The target was an alpha/beta hydrolase family protein from Flavobacteriales.

Target sequence: MLPGLTGHSFGGYESNFIATQSDRFAAYLSGTGNSDIVSSYFNFNLNYLMPIFWRFETYQYRMHKPFSEDKQLYYDNNPIYNAEKVSAPMLLWTGMQDENIKWEETRSFYNALRRNKKPVIALFYRNEGHSLLNMDNNLDLSIRTLDWFNYFLKDDYSSSWIDQEIKKGAD

Starting minibinder sequence: MDVDEILELARSETVEINGVDIYQLLIIDPDEPDSYGYIFSSDIGEFETEDKEEAKEYLKEILS

Structure prediction before any mutation:
Amino acid sequence: MLPGLTGHSFGGYESNFIATQSDRFAAYLSGTGNSDIVSSYFNFNLNYLMPIFWRFETYQYRMHKPFSEDKQLYYDNNPIYNAEKVSAPMLLWTGMQDENIKWEETRSFYNALRRNKKPVIALFYRNEGHSLLNMDNNLDLSIRTLDWFNYFLKDDYSSSWIDQEIKKGAD
Amino acid sequence: MDVDEILELARSETVEINGVDIYQLLIIDPDEPDSYGYIFSSDIGEFETEDKEEAKEYLKEILS
């Protein structure tokens, strides 16, 4: 039985990217993760009024080159450009007010996975930012996370919401 | 296939009608039941609504 992979923020990007590159995991969860680092490279973090290209060049992503100096490096590490390679179900989530990693990245990756007929569910939490602050939303995510991995890792198909919401494409 | 059947199909499959892609977003709100955002996307723009009746009206226009 293959394991699951989960991550939030930078870990969400890792989960997204690993899902496009690996067949060693049976299911994925990605919270507020970058999925289009080419688009994000040029964004601002509006909470701090700071450009965020430094994250990709030096901080967590450590590309060591600006996008303009090695575009192929950024393309190769961009999950959305590799959505067709995903081979296991993905659960995505984001707050719809996320100004740190724009919620639209999750929307775009969800659409890319659907367009490629990959099994996916995406959860869009109204009035939430980069982290869930409402206790009911935290509980909701916790329950759905447990349901997700029980479904795909333990063959526990009792979660009707997964059957109802999963987009078909993984036969 | 009527508009209700098309929207239901858009939950599980890629639906394209007259150059328009139709898909749904699952929106979580702690004070209300789960709801959906409806997205209609083409090369000339996007239309989005959380109002199912508005989505049906837009879909009727696409079909006509």
């Amino acid at each position: 039985m293959l394991p699951g992979l989960t991550g939030h923020s930078f870990g969400g990007y890792e989960s997204n990217f690993i899902a496009t590159q690996s067949d060693r995991f049976a299911a994925y969860l990605s919270g507020t993760g970058n999925s289009d680092i080419v688009s994000s490279y040029f964004n601002f973090n509006l909470n701090y009024l700071m450009p965020i290209f430094w994250r990709f060049e030096t901080y967590q992503y450590r590309m060591h080159k600006p996008f303009s100096e090695d575009k192929q490096l950024y393309y190769d590490n961009n999950p959305i450009y590799n959505a067709e390679k995903v081979s296991a179900p993905m659960l995505l989530w984001t707050g719809m007010q996320d100004e740190n990693i724009k919620w639209e990245e999750t929307r775009s990756f969800y659409n890319a996975l659907r367009r490629n007929k990959k099994p996916v569910i995406a959860l869009f939490y109204r009035n939430e930012g980069h982290s869930l602050l409402n206790m009911d939303n935290n509980l909701d995510l916790s329950i759905r996370t447990l349901d997700w991995f029980n479904y795909f890792l333990k063959d526990d198909y009792s979660s009707s919401w997964i059957d109802q919401e999963i987009k078909k494409g993984a036969d | 296939m009527d508009v209700d059947e098309i929207l239901e199909l858009a939950r599980s499959e890629t639906v394209e009608i007259n150059g328009v892609d139709i898909y749904q977003l699952l929106i979580i709100d702690p004070d209300e039941p789960d709801s959906y955002g409806y997205i209609f996307s083409s090369d000339i723009g996007e239309f989005e609504t959380e109002d199912k009746e508005e989505a049906k009206e837009y879909l009727k226009e696409i079909l006509s």

Every structure and binding outcome described here was computed, and none was measured.

The first mutant, E50K, was predicted to be damaging relative to the starting design, which remained the reference. In that design, binder loop residue E50 formed a salt bridge with target R126. With lysine there, the binder could not be placed reliably on the target. Reversing the charge probably turned an attraction to the arginine into a repulsion.

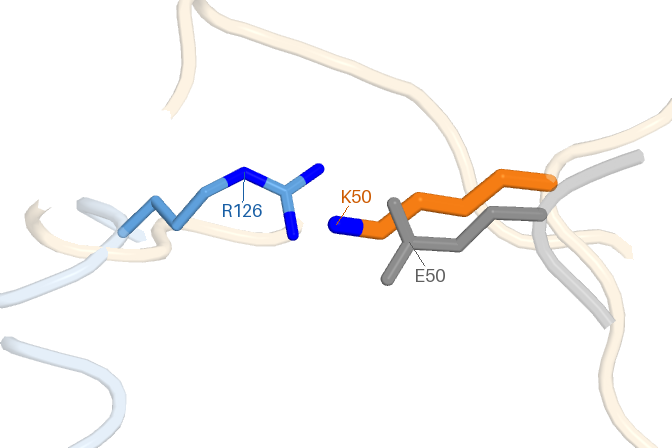
E50K overlaid on the reference pose near target R126, with the old side chain in gray, the new one in orange and the target in blue. In every panel, a dashed line is a polar contact in that particular model; the text follows the consensus of the predictions, so the two can differ.

P33G/Y58K was computed to be favorable and became the reference. Neither binder position, 33 in a loop or 58 in helix 2, made a persistent target contact before or after substitution. Elsewhere, backbone hydrogen bonds from binder R11 to target K167 and from binder Q24 to target Y110 disappeared. The contacts did not explain the gain, and neither substitution could be credited alone.

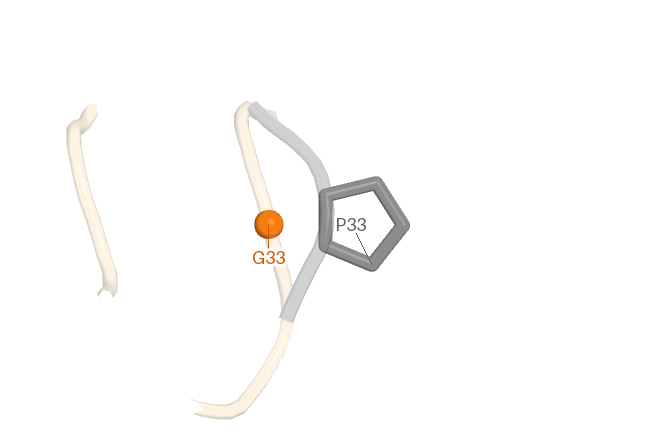
P33G, with no target residue near enough to be drawn.

With E46N/E50Q, the modelled interaction got weaker, and the pair was dropped. Binder E46, in strand 4, had formed a salt bridge with target R107, which the asparagine only grazed. At position 50, glutamine replaced the salt bridge to target R126 with a hydrogen bond. Neutral amides seemed to be poorer partners for these arginines, although the cost of each substitution was not separated.

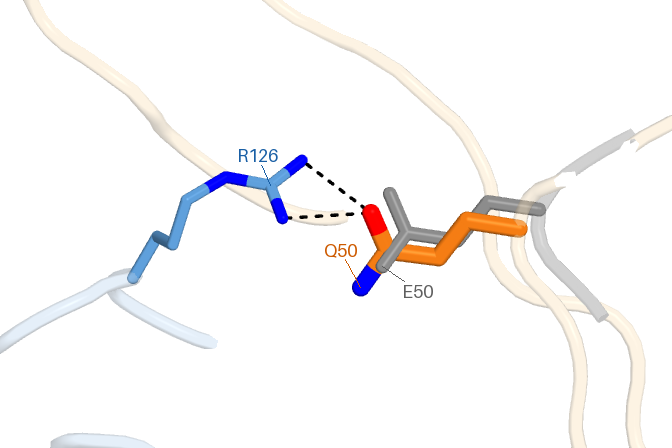
E50Q beside target R126.

I28Y was predicted to destabilize the complex and was not kept. Binder I28, in strand 2, lay against target L123 and Y125 while its backbone hydrogen-bonded to those of target F124 and R126. Tyrosine preserved the backbone pairing and the Y125 contact but exchanged L123 for the target's polar N137 and D140. Binder L26 picked up the L123 contact, and binder D21 lost its salt bridge to target R115. The larger ring may have fitted this hydrophobic patch less well.

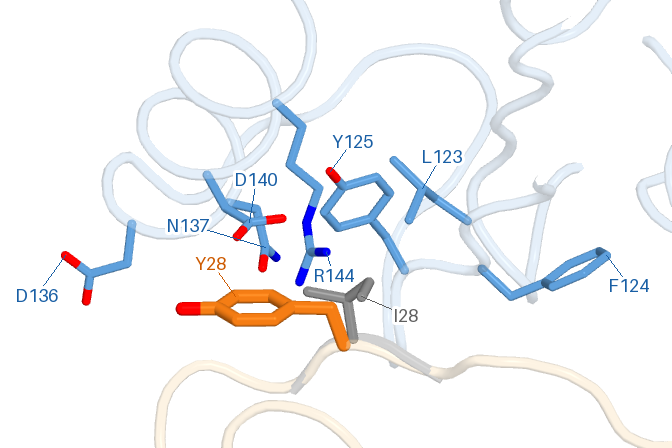
I28Y among target L123, F124, Y125, N137 and D140.

L26I was computed to be unfavorable, so leucine stayed. At this strand 2 position, both isomers paired with the backbone of target F124 and rested against target E165. The difference appeared at binder Y36, which no longer packed against E165. Moving the side-chain branch closer to the backbone may have disturbed the local fit.

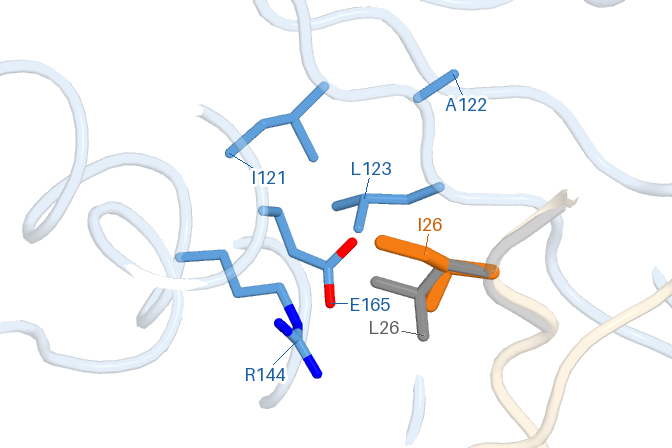
L26I with target A122, L123, R144 and E165.

D21Q/D29L was predicted to be severely damaging and was discarded. In the reference, binder D21 in strand 2 formed a salt bridge with target R115, and binder loop residue D29 formed one with target R126. The mutant had neither charge and yielded no dependable bound structure. Loss of the ion pairs was a likely cause, though either substitution could have dominated.

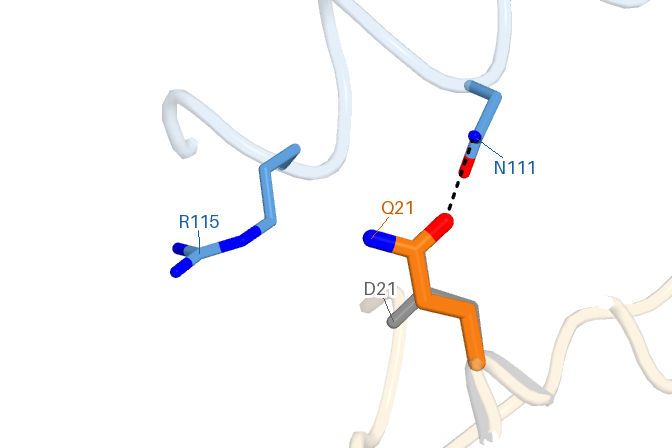
D21Q near target N111 and R115.

The modelled interaction weakened with D29E, leaving the reference unchanged. Glutamate retained the loop's salt bridge to target R126 and also packed against that arginine. Binder E8 gained a salt bridge to target K168, whereas binder Y36 lost its packing on target E165. Since the charge was conserved, side-chain length appeared to matter here too.

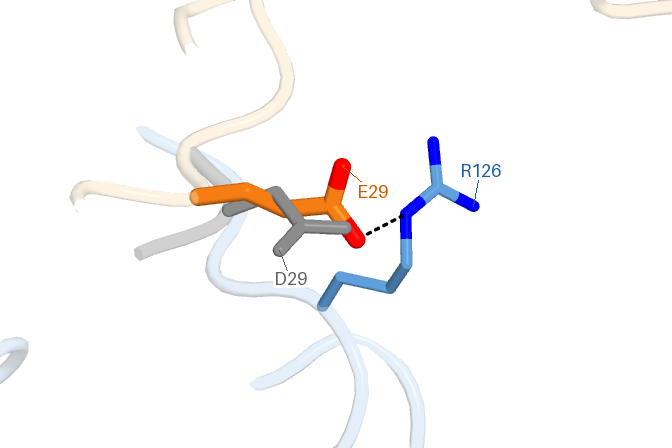
D29E next to target R126.

L25T was predicted to be advantageous and joined P33G/Y58K in the reference. The leucine, in binder strand 2, had contacted target W103, R107, Y110 and F124, of which threonine kept only R107 and F124. However, binder Y23 now packed against target Y110, binder I39 reached target R107, and binder D21 hydrogen-bonded to target N111. A smaller side chain may have let these neighbors settle closer, and threonine is also well suited to a beta strand.

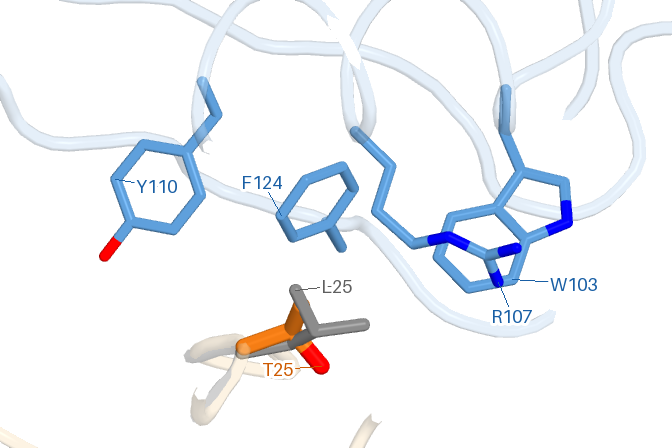
L25T surrounded by target W103, R107, Y110 and F124.

E13D was predicted to be tolerated, with essentially no change, and was not carried forward. This binder loop residue made a backbone hydrogen bond to target R114 as either glutamate or aspartate. A contact made through the main chain would be expected to depend little on side-chain length.

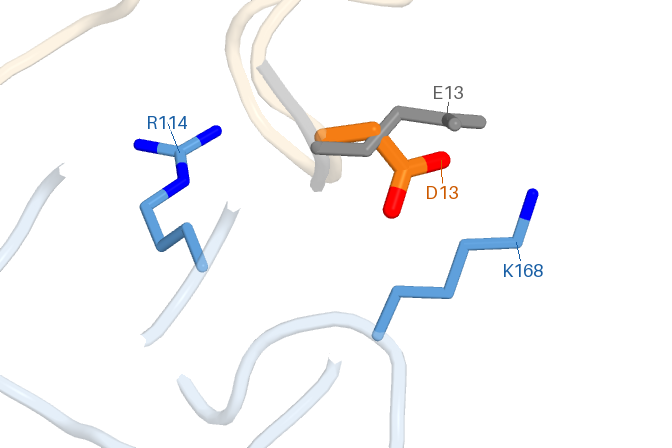
E13D with target R114 and K168.

I28E/E46Q was computed to be highly unfavorable and was set aside. No well-defined complex emerged. The mutant put a charge where binder I28 had packed against target L123 and Y125, and it neutralized binder E46, a salt-bridge partner of target R107. Burying a carboxylate against nonpolar groups is generally costly, but the missing ion pair could also have contributed.

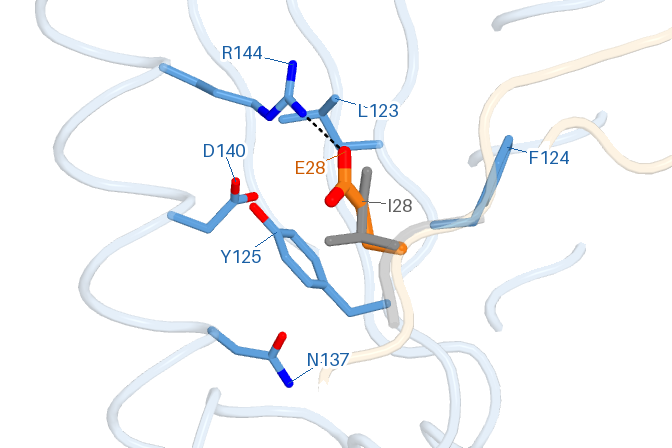
I28E among target L123, F124, Y125, D140 and R144.

E50A was predicted to destabilize the complex greatly, so the reference kept its glutamate. Alanine offered nothing to replace the loop's salt bridge with target R126, and the binder's position became uncertain. Unlike E50K, this substitution introduced no opposing charge, which suggested that losing the acidic side chain was damaging in itself.

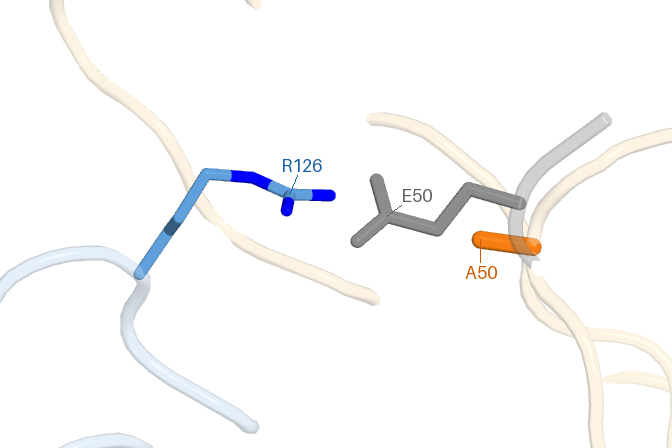
E50A opposite target R126.

For S12L/I28E, the modelled interaction got much weaker, and neither substitution was retained. Binder S12, in helix 1, had only brushed target R114, K167 and K168, whereas binder I28 sat against target L123 and Y125. The mutant had no reliable binding mode. Both mutants containing I28E thus fared badly, which cast suspicion on that glutamate, although it was never tested alone.

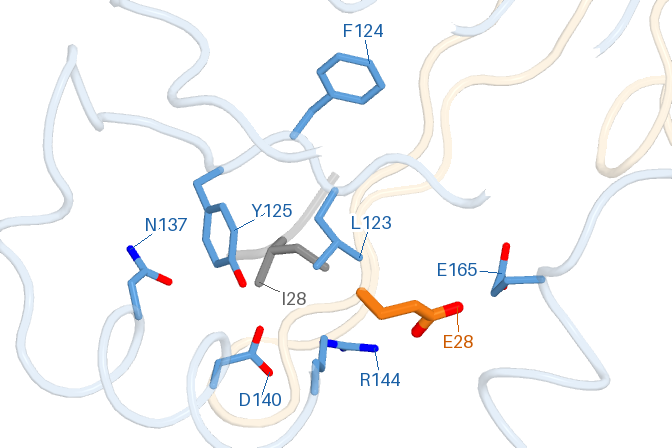
I28E overlaid on the reference pose, with target L123, F124, Y125, D140 and E165.

E46R/E50D was predicted to be very damaging and was not adopted. The reference had salt bridges from binder E46 to target R107 and from binder E50 to target R126, while the mutant could not be positioned with any certainty. Arginine at 46 would face a like charge, and the shorter aspartate at 50 might struggle to reach its partner. The pair did not reveal whether E50D alone was acceptable.

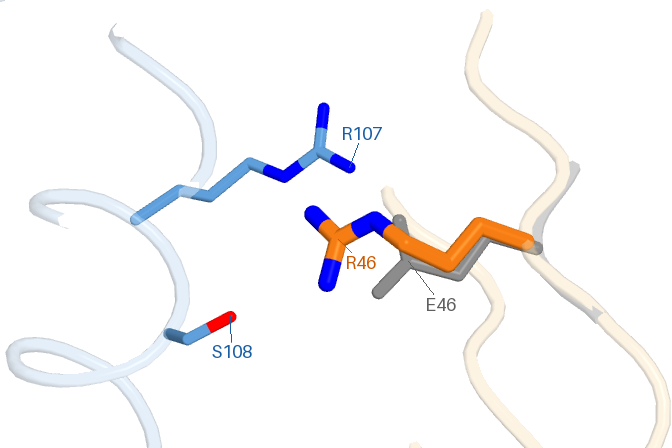
E46R overlaid on the reference pose beside target R107 and S108.

T25Y was computed to be unfavorable, and threonine remained. Tyrosine kept the contact with target F124 and reached target W103 and Y110, much as leucine had, but gave up target R107. Binder A10 lost its backbone hydrogen bond to target R114, and binder T14 shifted from target N111 and R115 to R114, while binder Y23 gained a hydrogen bond to N111. Together with L25T, this suggested that bulk at position 25 compromised the surrounding fit.

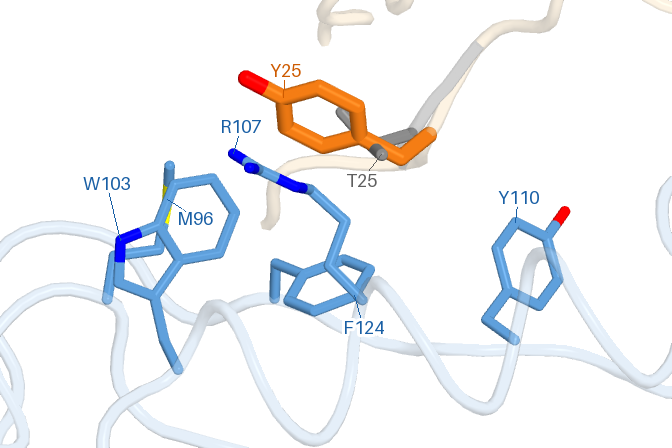
T25Y with target M96, W103, R107, Y110 and F124.

A large destabilization was predicted for L26E, which was discarded. Binder L26 had paired with the backbone of target F124 and laid its side chain against target E165. Glutamate gave no trustworthy bound arrangement. It would have brought a negative charge close to E165, and the repulsion may have disrupted the strand pairing.

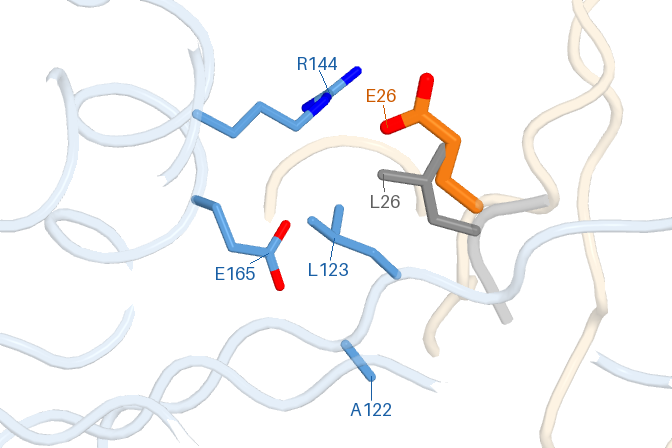
L26E near target A122, L123, R144 and E165.

E13I/D21L made the modelled interaction far weaker, and the reference stood. Binder E13 had made a backbone hydrogen bond to target R114, while binder D21 hydrogen-bonded to target N111 and both packed and formed a salt bridge with target R115. The mutant's placement was unresolved. Leucine could not reproduce those polar side-chain contacts, making D21L a plausible cause, but an effect of isoleucine on the loop was not excluded.

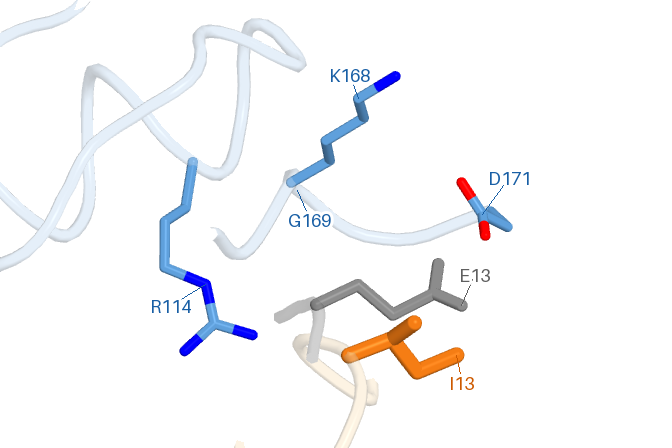
E13I with target R114, K168, G169 and D171.

D34A was computed to be strongly unfavorable and was not kept. The binder's loop aspartate had formed a salt bridge with target R144, whereas alanine made no lasting contact. Binder P30 shifted from target D136 to N134, binder L26 replaced I28 against target L123, and binder D21 lost its hydrogen bond to target N111. The salt bridge probably anchored this loop and helped align the adjoining strand.

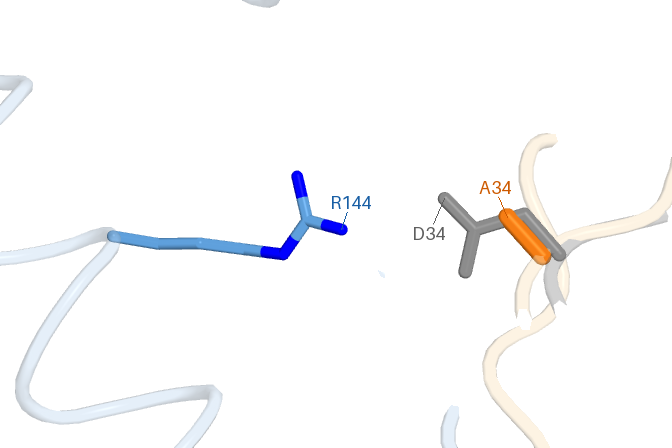
D34A beside target R144.

A10Q/L26S was predicted to be highly damaging, so both substitutions were dropped. Binder A10, in helix 1, had made a backbone hydrogen bond to target R114, and binder L26 had contacted target F124 and E165. No convincing complex was obtained for the mutant. Small, polar serine would supply little of leucine's packing, consistent with the sensitivity of position 26 in L26I and L26E, but the share due to A10Q was unknown.

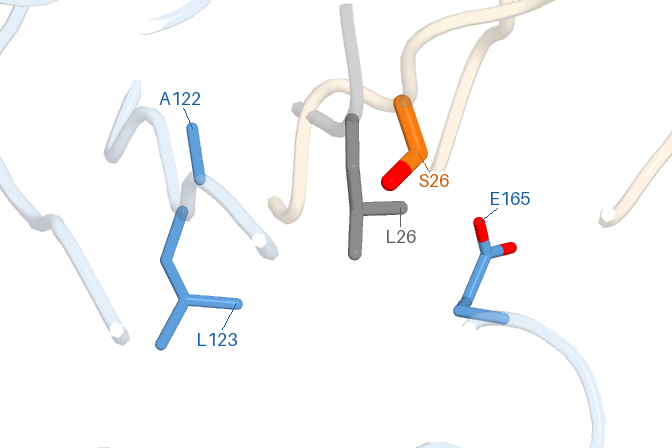
L26S near target A122, L123 and E165.

With Y36R, the modelled interaction got much stronger, and this mutant became the reference. Tyrosine, in binder strand 3, had hydrogen-bonded to and packed against target E165. Arginine formed a salt bridge with it instead. Binder R11 gave up its own salt bridge to E165 to pack against target Q164 and hydrogen-bond to its backbone, and binder L9 gained contact with target K168. The benefit plausibly came from both the new ion pair and the rearranged contacts of helix 1.

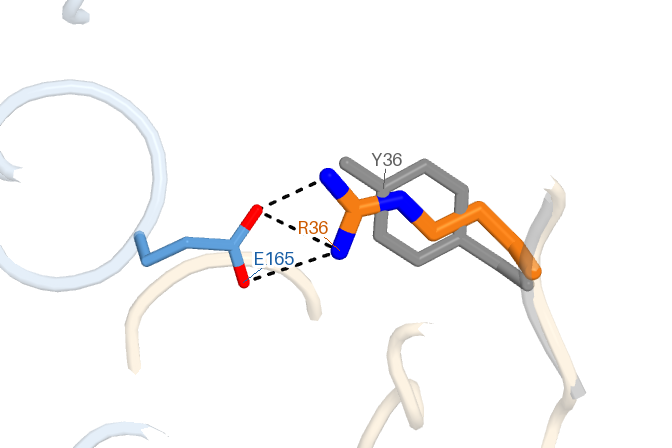
Y36R next to target E165.

The best design carried L25T/P33G/Y36R/Y58K. It was computed to be far more favorable than the starting design, and its interface was predicted with confidence.

Final minibinder sequence: MDVDEILELARSETVEINGVDIYQTLIIDPDEGDSRGYIFSSDIGEFETEDKEEAKEKLKEILS

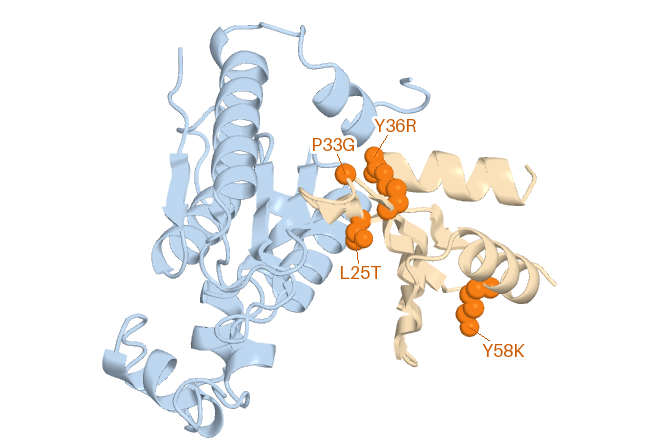
The whole final complex, with the target in pale blue, the binder in pale orange and the side chains that differ from the start as orange spheres.

Overall, the predictions favored a binder whose strand 2 paired with the target backbone at F124 and R126. Along that strand they preferred leucine at 26 and isoleucine at 28, with a compact threonine at 25 rather than leucine or tyrosine. Around this core, they favored acidic binder residues facing the target's arginines. Single substitutions supported D34 opposite R144, E50 opposite R126, and aspartate over glutamate at 29, also opposite R126. Support for binder D21 opposite target R115 and binder E46 opposite target R107 came only from double mutants.

Near the target's acidic E165, the preference was reversed, with arginine strongly favored at binder position 36 and glutamate strongly disfavored at 26. Binder position 13 accepted either acid. The predictions argued against removing or reversing the charges that faced the target's arginines, adding aromatic bulk at 25 or 28, and replacing the aliphatic side chains at 26 and 28 with polar ones.